User: The target is bacterial beta-phosphoglucomutase.

Target sequence: MSNSIFRTDIQKLFPELPIEGAIFDLDGVLTDTSELHYLAWKKLADEEMIDFSRKDNEALRGIPRRESLLLILKNKEVSEIQIQEMMARKNKNYVESISTLTSKDLLPGAQKLLESFKNGGIKIALGSASKNARSVINNLGIAHFFDAVADGESVVHQKPAPDLFLYAAKRIGVQPSKCVVFEDAAAGIDAAQAAGMWAIGIGPQTRFSTAHIICKNLRGLTLKKISFLLTRVSGT

Starting nanobody: QLQLVESGGGLVQAGGSMRLSCAASGTFSIYAMGWHRQAPGKQRELVAKILDDITAFDDSVKGRFTISRDNTKNTVYLQMNSLKVEDTAVYYCAAQLSYRSPRLYWGQGTQVTVSS

The two are predicted to dock like this:
Amino acid sequence: MSNSIFRTDIQKLFPELPIEGAIFDLDGVLTDTSELHYLAWKKLADEEMIDFSRKDNEALRGIPRRESLLLILKNKEVSEIQIQEMMARKNKNYVESISTLTSKDLLPGAQKLLESFKNGGIKIALGSASKNARSVINNLGIAHFFDAVADGESVVHQKPAPDLFLYAAKRIGVQPSKCVVFEDAAAGIDAAQAAGMWAIGIGPQTRFSTAHIICKNLRGLTLKKISFLLTRVSGT
Amino acid sequence: QLQLVESGGGLVQAGGSMRLSCAASGTFSIYAMGWHRQAPGKQRELVAKILDDITAFDDSVKGRFTISRDNTKNTVYLQMNSLKVEDTAVYYCAAQLSYRSPRLYWGQGTQVTVSS
């Protein structure tokens, strides 16, 4: 018989625990893979003898892979076959680079928060638009925390639609009203709200108009603090 | 004994801004601080609270209000922007001294009136 966390132990520590599930975005919350994407594009660009700087890479933020490649190519004429080969080569470079990730690439406080939730008996899911999400969490050494993974292949409608987070909640068997979502982007916070979930914004207060809780980062964040912050207190 | 003293209230036109302050006196270590409000004939309701640098907001004020804390002065601030007539209330500072003791300590309140 494995040791399990009993609800009685949680009730002693958190007698009115408002959540039973936690859903984490990957990029900007648990890790930052933007450098790996840049290096993968830079390698492609160097092989094609195209100038590509970090400043050029900033214009790619939020842009799909094909459109990103077209921006890198500028006026260079290439066939559709060449476009498909270049996208595949960039993805191969990126996939190879994620093999170099270790737990040192976790954002500060990420591992301790995951540990706090697991020790508190909270079901944990990943909710990432990335198709490479499973490889990333494996290399970061955190895959064992997740009871479910919702990734870029799990749903049709992307954030701010609620579909990804609703899928994740279903996979961990938790009602949306008992879930909390961790997100660094306004579209992800909107998705959590549309799903009827609690939303925690990671970043400056001015970025998040609809988040229930706003943190600069995950340092020092625990199940205890989240439970306190989600507990409503009537006057008197 | 812990005392909480609010300041900064008054009259402001709709769409305007106002900043409330609440200073905690004494040598107490304070776990969390926040603001509640009570409109005439209504229950006192949470507006915002802060624990360390983590902030939480009621749905009615999200995106319009911000809260901050100066640890060196044991003072909490509520910045209220884009004020609406519905924000008219007595605003109360609240403090909780420890996680394990849920008792809230209250200030005397400061009136905020938003005119159309």

Reply: Every effect on binding described here comes from a computed score of a modelled structure, not from an experiment.

User: Numbering each chain sequentially, what does A32V/Q96R do to the nanobody?

Reply: This mutant is predicted to bind worse than the starting design, which stays the reference. A32 in CDR1 and Q96 in CDR3 both rest against F228 on a target helix, and the mutant cannot be placed reliably. Larger side chains may crowd that ring, though neither change is isolated.

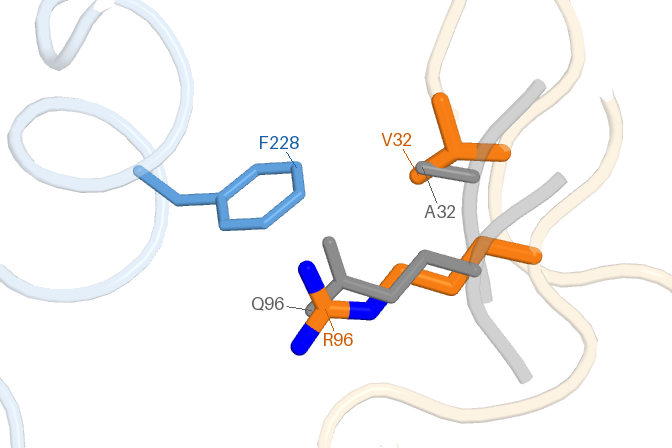
A32V/Q96R beside target F228, with old side chains gray, new ones orange and target residues blue. Dashes in these pictures mark polar contacts in a single prediction; a bond that most other predictions lack is treated as absent in the text.

User: What about D53L/Q96M?

Reply: It is expected to reduce affinity greatly. D53 in CDR2 only grazes target I214 and K216, while Q96 lies against target F228. With both made hydrophobic, the binding geometry is uncertain, and either change could be responsible.

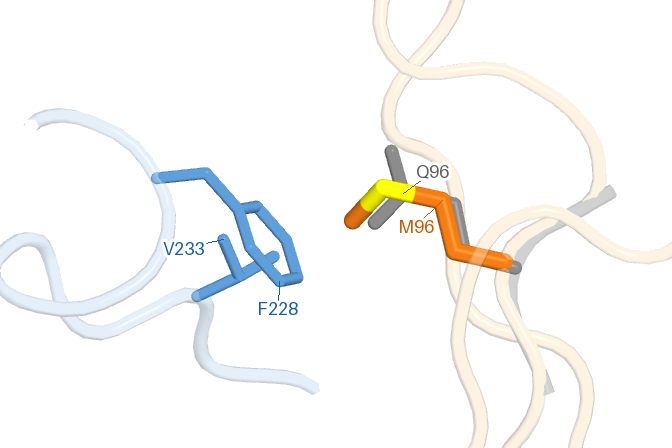
Q96M with target F228 and V233.

User: And T55F?

Reply: It is inferior by the score. T55 in CDR2 touches target Q205 and makes a backbone hydrogen bond with I214 in a target strand. The mutant has no dependable pose; a bulky ring may fit poorly beside that backbone pairing.

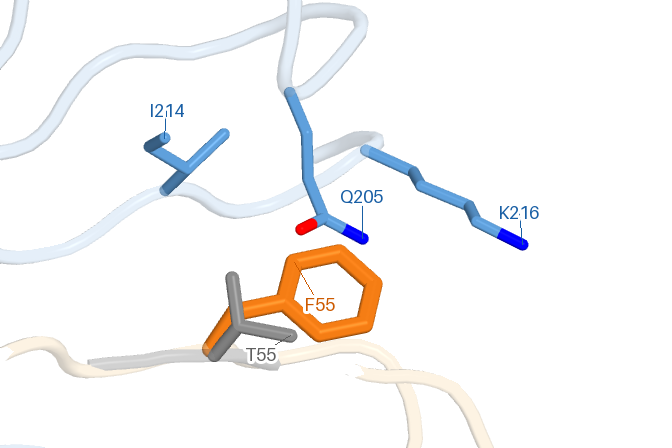
T55F with target Q205, I214 and K216.

User: How does L51D/D53F fare?

Reply: It is predicted to bind far worse. L51 in CDR2 nestles against target K225, F228 and L229, whereas D53 is peripheral. Burying a carboxylate against that largely nonpolar patch could be costly, but the pose is uncertain and the two changes are not separated.

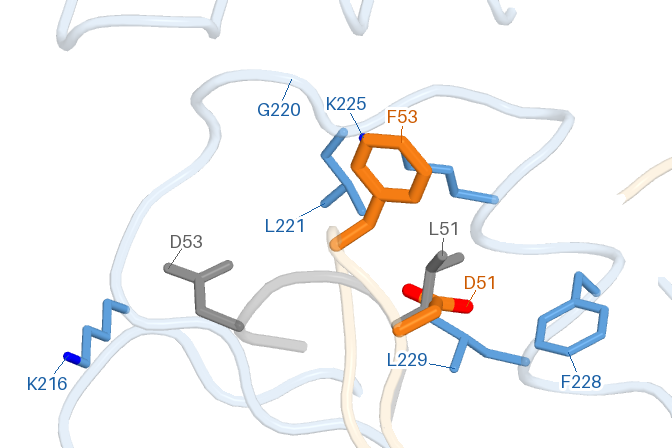
L51D/D53F laid onto the reference pose, with target K216, G220, L221, K225, F228 and L229.

User: What happens with D58E?

Reply: Predicted affinity is about the same, so the reference stands. D58 in CDR2 brushes target R232, and the longer glutamate keeps the charge without finding a consistent partner.

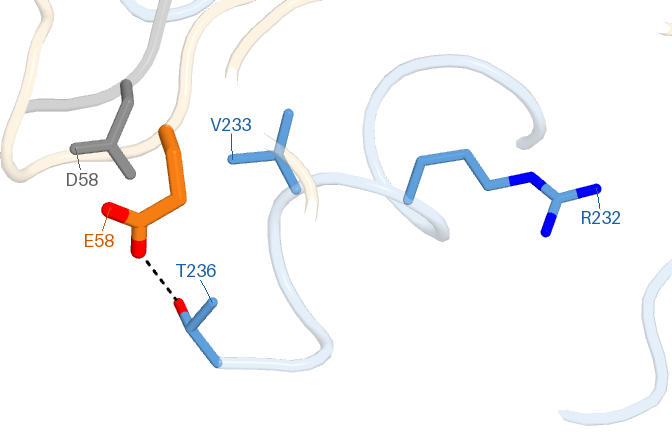
D58E with target R232, V233 and T236.

User: And L51T?

Reply: This mutant is far inferior by the score. No reliable binding mode emerges. Threonine is shorter and more polar than leucine, so it probably cannot cover target K225, F228 and L229 as well.

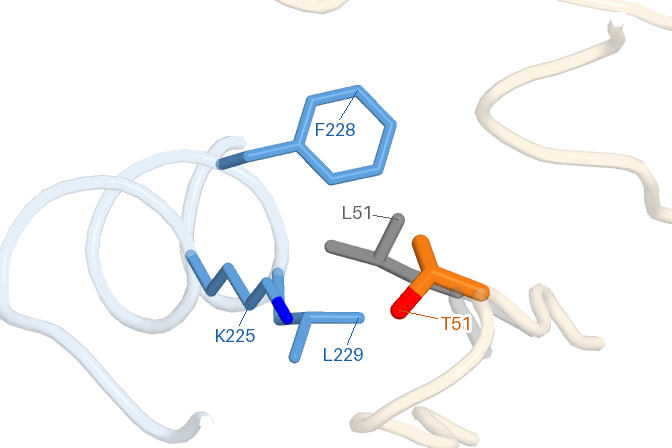
L51T laid onto the reference pose, with target K225, F228 and L229.

User: What does R100D do?

Reply: It is expected to enhance affinity, and the mutant becomes the reference. Neither residue at this CDR3 position holds a lasting target contact, although framework K62 gains hydrogen bonds to target Q193 and H212. Local contacts do not explain the gain; the charge reversal may suit the target's lysine-bearing helix.

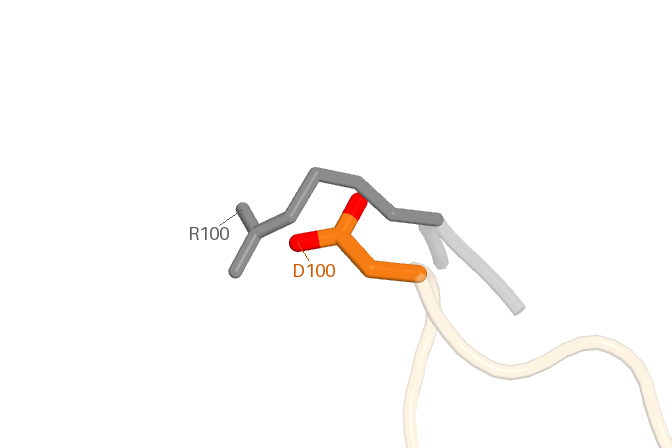
R100D, with no target residue close enough to draw.

User: What about Y99L on that background?

Reply: It is predicted to bind better and is carried forward. Y99 in CDR3 lies against target K224, while leucine reaches both K224 and F228. Neighbouring D100 also gains a salt bridge to target K224, suggesting that the smaller side chain lets the loop settle against the helix. Some packing is lost: binder L51, T55 and F57 give up contacts with target L229, Q205 and I214, respectively.

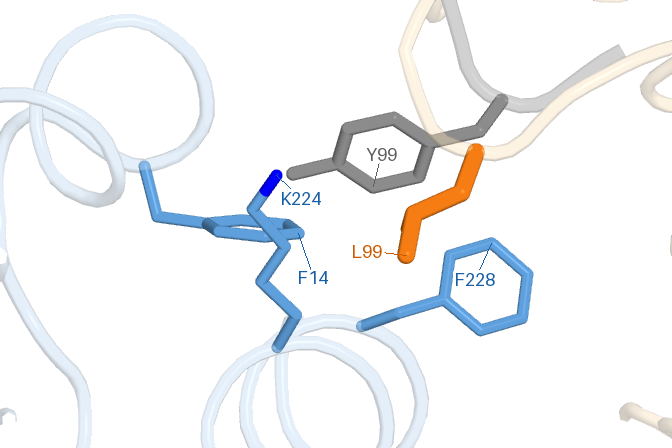
Y99L with target F14, K224 and F228.

User: And D53I?

Reply: A large reduction in affinity is expected. D53 only skims target I214, which does little to explain why the mutant lacks a credible pose. Aspartate may support the CDR2 turn or complement the nearby positive charge of target K216.

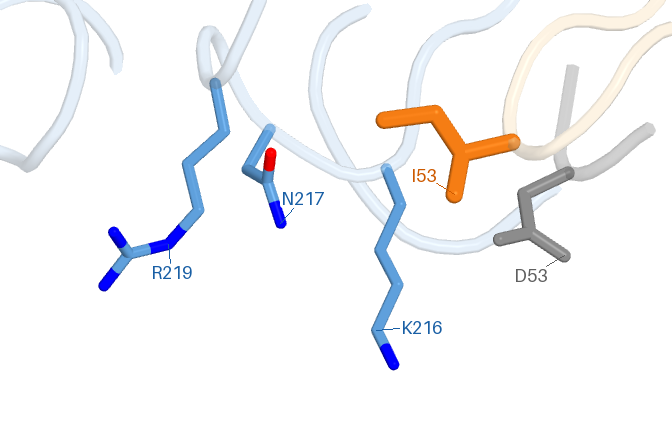
D53I with target K216, N217 and R219.

User: How does T55D compare?

Reply: It is far inferior by the score. T55 pairs its backbone with target I214, and the mutant's placement is uncertain. Threonine's branched side chain favors an extended strand, a preference that may be weakened by either aspartate or phenylalanine.

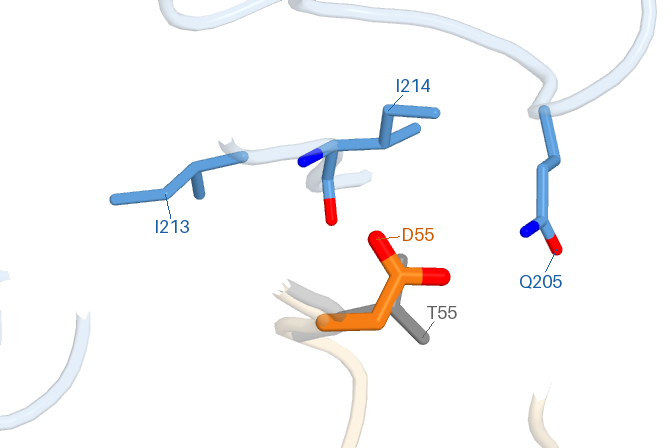
T55D laid onto the reference pose, with target Q205, I213 and I214.

User: What about I54L?

Reply: It is predicted to bind much worse. I54 in CDR2 sits against target C215, L221 and L229; leucine keeps these and adds K225. Elsewhere, binder L104 gains contact with target V233, but binder D58 loses a salt bridge to target R232. The different branching may shift CDR2, though the local contacts alone do not explain so large a drop.

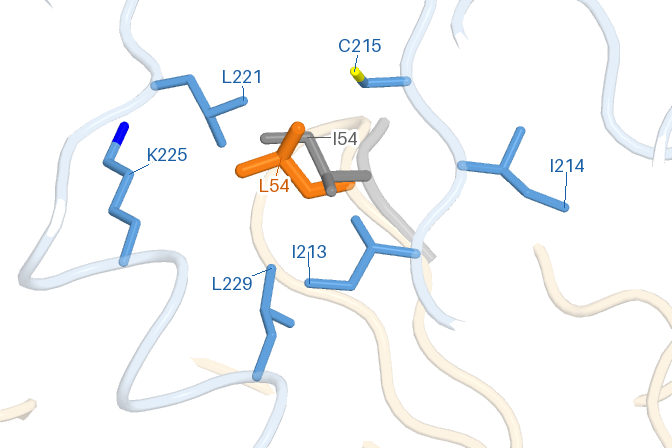
I54L with target I213, I214, C215, L221, K225 and L229.

User: And L51Y?

Reply: It is expected to reduce affinity sharply. In the reference, L51 leans on target K225, while the tyrosine mutant has no well-defined placement. A long, rigid ring may not fit against the helix.

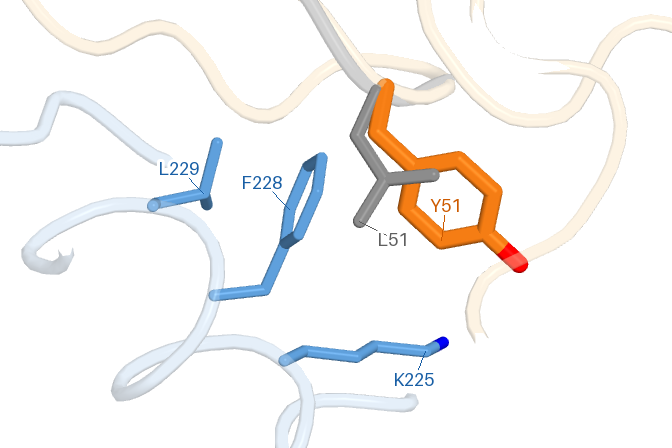
L51Y with target K225, F228 and L229.

User: What does L51W give?

Reply: It too is predicted to bind far worse. Leucine's contact with target K225 gives way to an uncertain pose. Since smaller polar and larger aromatic replacements both fare poorly, the site seems to need leucine's size as well as its hydrophobicity.

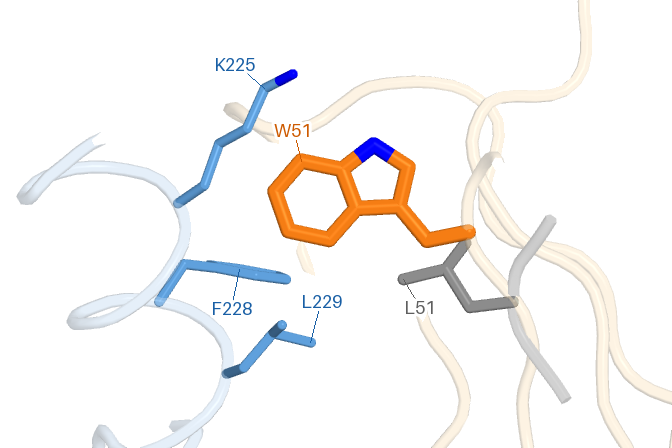
L51W with target K225, F228 and L229.

User: How about D53Y/L104I?

Reply: The pair is far inferior by the score. Tyrosine, like D53, hardly reaches target I214, and CDR3 position 104 moves its contact from target S234 to V233. Binder R44 and L51 gain packing against target G235 and L229, respectively. These contacts do not explain the loss, although it matches the other mutants lacking D53.

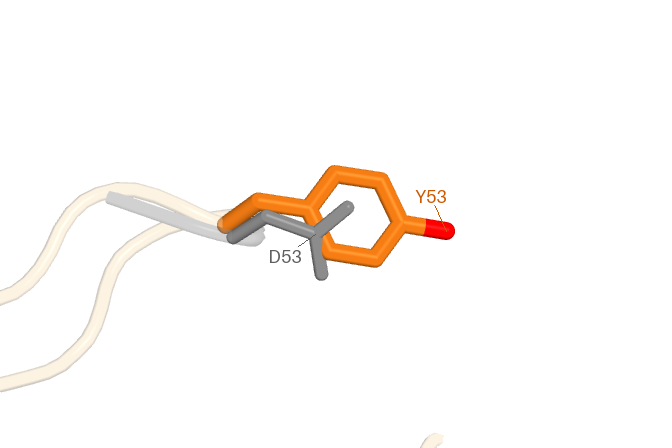
D53Y, with no target residue close enough to draw.

User: And A32S/F57Y?

Reply: This mutant is superior by the score and becomes the reference. S32 rests on target F228 as alanine does. Y57 in CDR2 keeps the backbone hydrogen bond with target H212 and adds a hydrogen bond to target Q205. Pairing the new hydroxyl with that amide plausibly helps, but neither change can be credited separately.

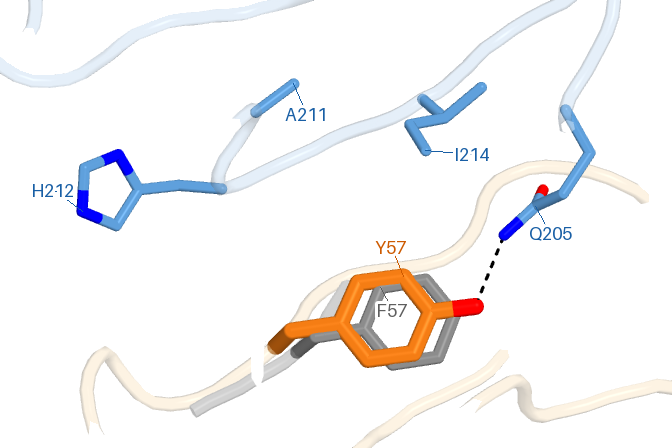
F57Y with target Q205, A211, H212 and I214.

User: What about S32A/D52L?

Reply: It is predicted to bind far worse, so the reference is kept. S32 contacts target F228, and D52 in CDR2 lies at the fringe of target K225, its salt-bridge partner in the starting design. The mutant cannot be positioned with confidence. Losing that charge attraction is a plausible cause, but the reversion at 32 may contribute.

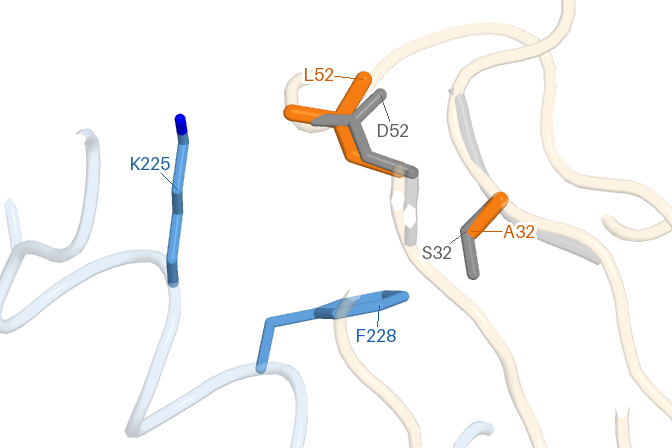
S32A/D52L with target K225 and F228.

User: Which design is best overall?

Reply: A32S/F57Y/Y99L/R100D, which has a confidently modelled interface and is predicted to bind far better than the start.

Final sequence: QLQLVESGGGLVQAGGSMRLSCAASGTFSIYSMGWHRQAPGKQRELVAKILDDITAYDDSVKGRFTISRDNTKNTVYLQMNSLKVEDTAVYYCAAQLSLDSPRLYWGQGTQVTVSS

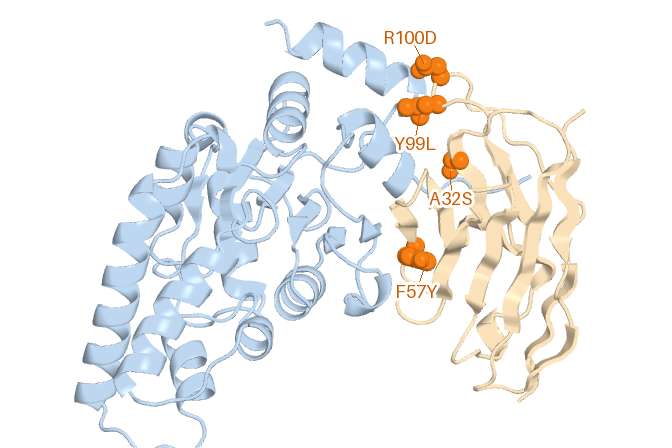
The final complex, with the target pale blue, the binder pale orange and side chains that differ from the start as orange spheres.

User: What does this target want from a binder?

Reply: The predictions favor closely fitted packing along the target helix bearing K224, K225, F228 and L229. Binder Y31, S32 and L99 surround F228, L51 meets K225, and I54 and A56 cover L229. That suggests a small residue at 32, leucine at 51 and 99, and isoleucine at 54.

Beside this patch, they favor hydrogen bonding. Binder K49 reaches the backbone of target F228 and T231, while T55 and Y57 pair their backbones with target I214 and H212, and both bond to target Q205. Acidic binder residues complement the target's basic rim: D53 with K216, D58 and D59 with R232, and D100 with K224.

The predictions disfavor polar or aromatic replacements at binder position 51, hydrophobic ones at 53, phenylalanine or aspartate at 55, and even leucine at 54. Replacing D52 or Q96 also looks risky, though that evidence comes only from paired changes.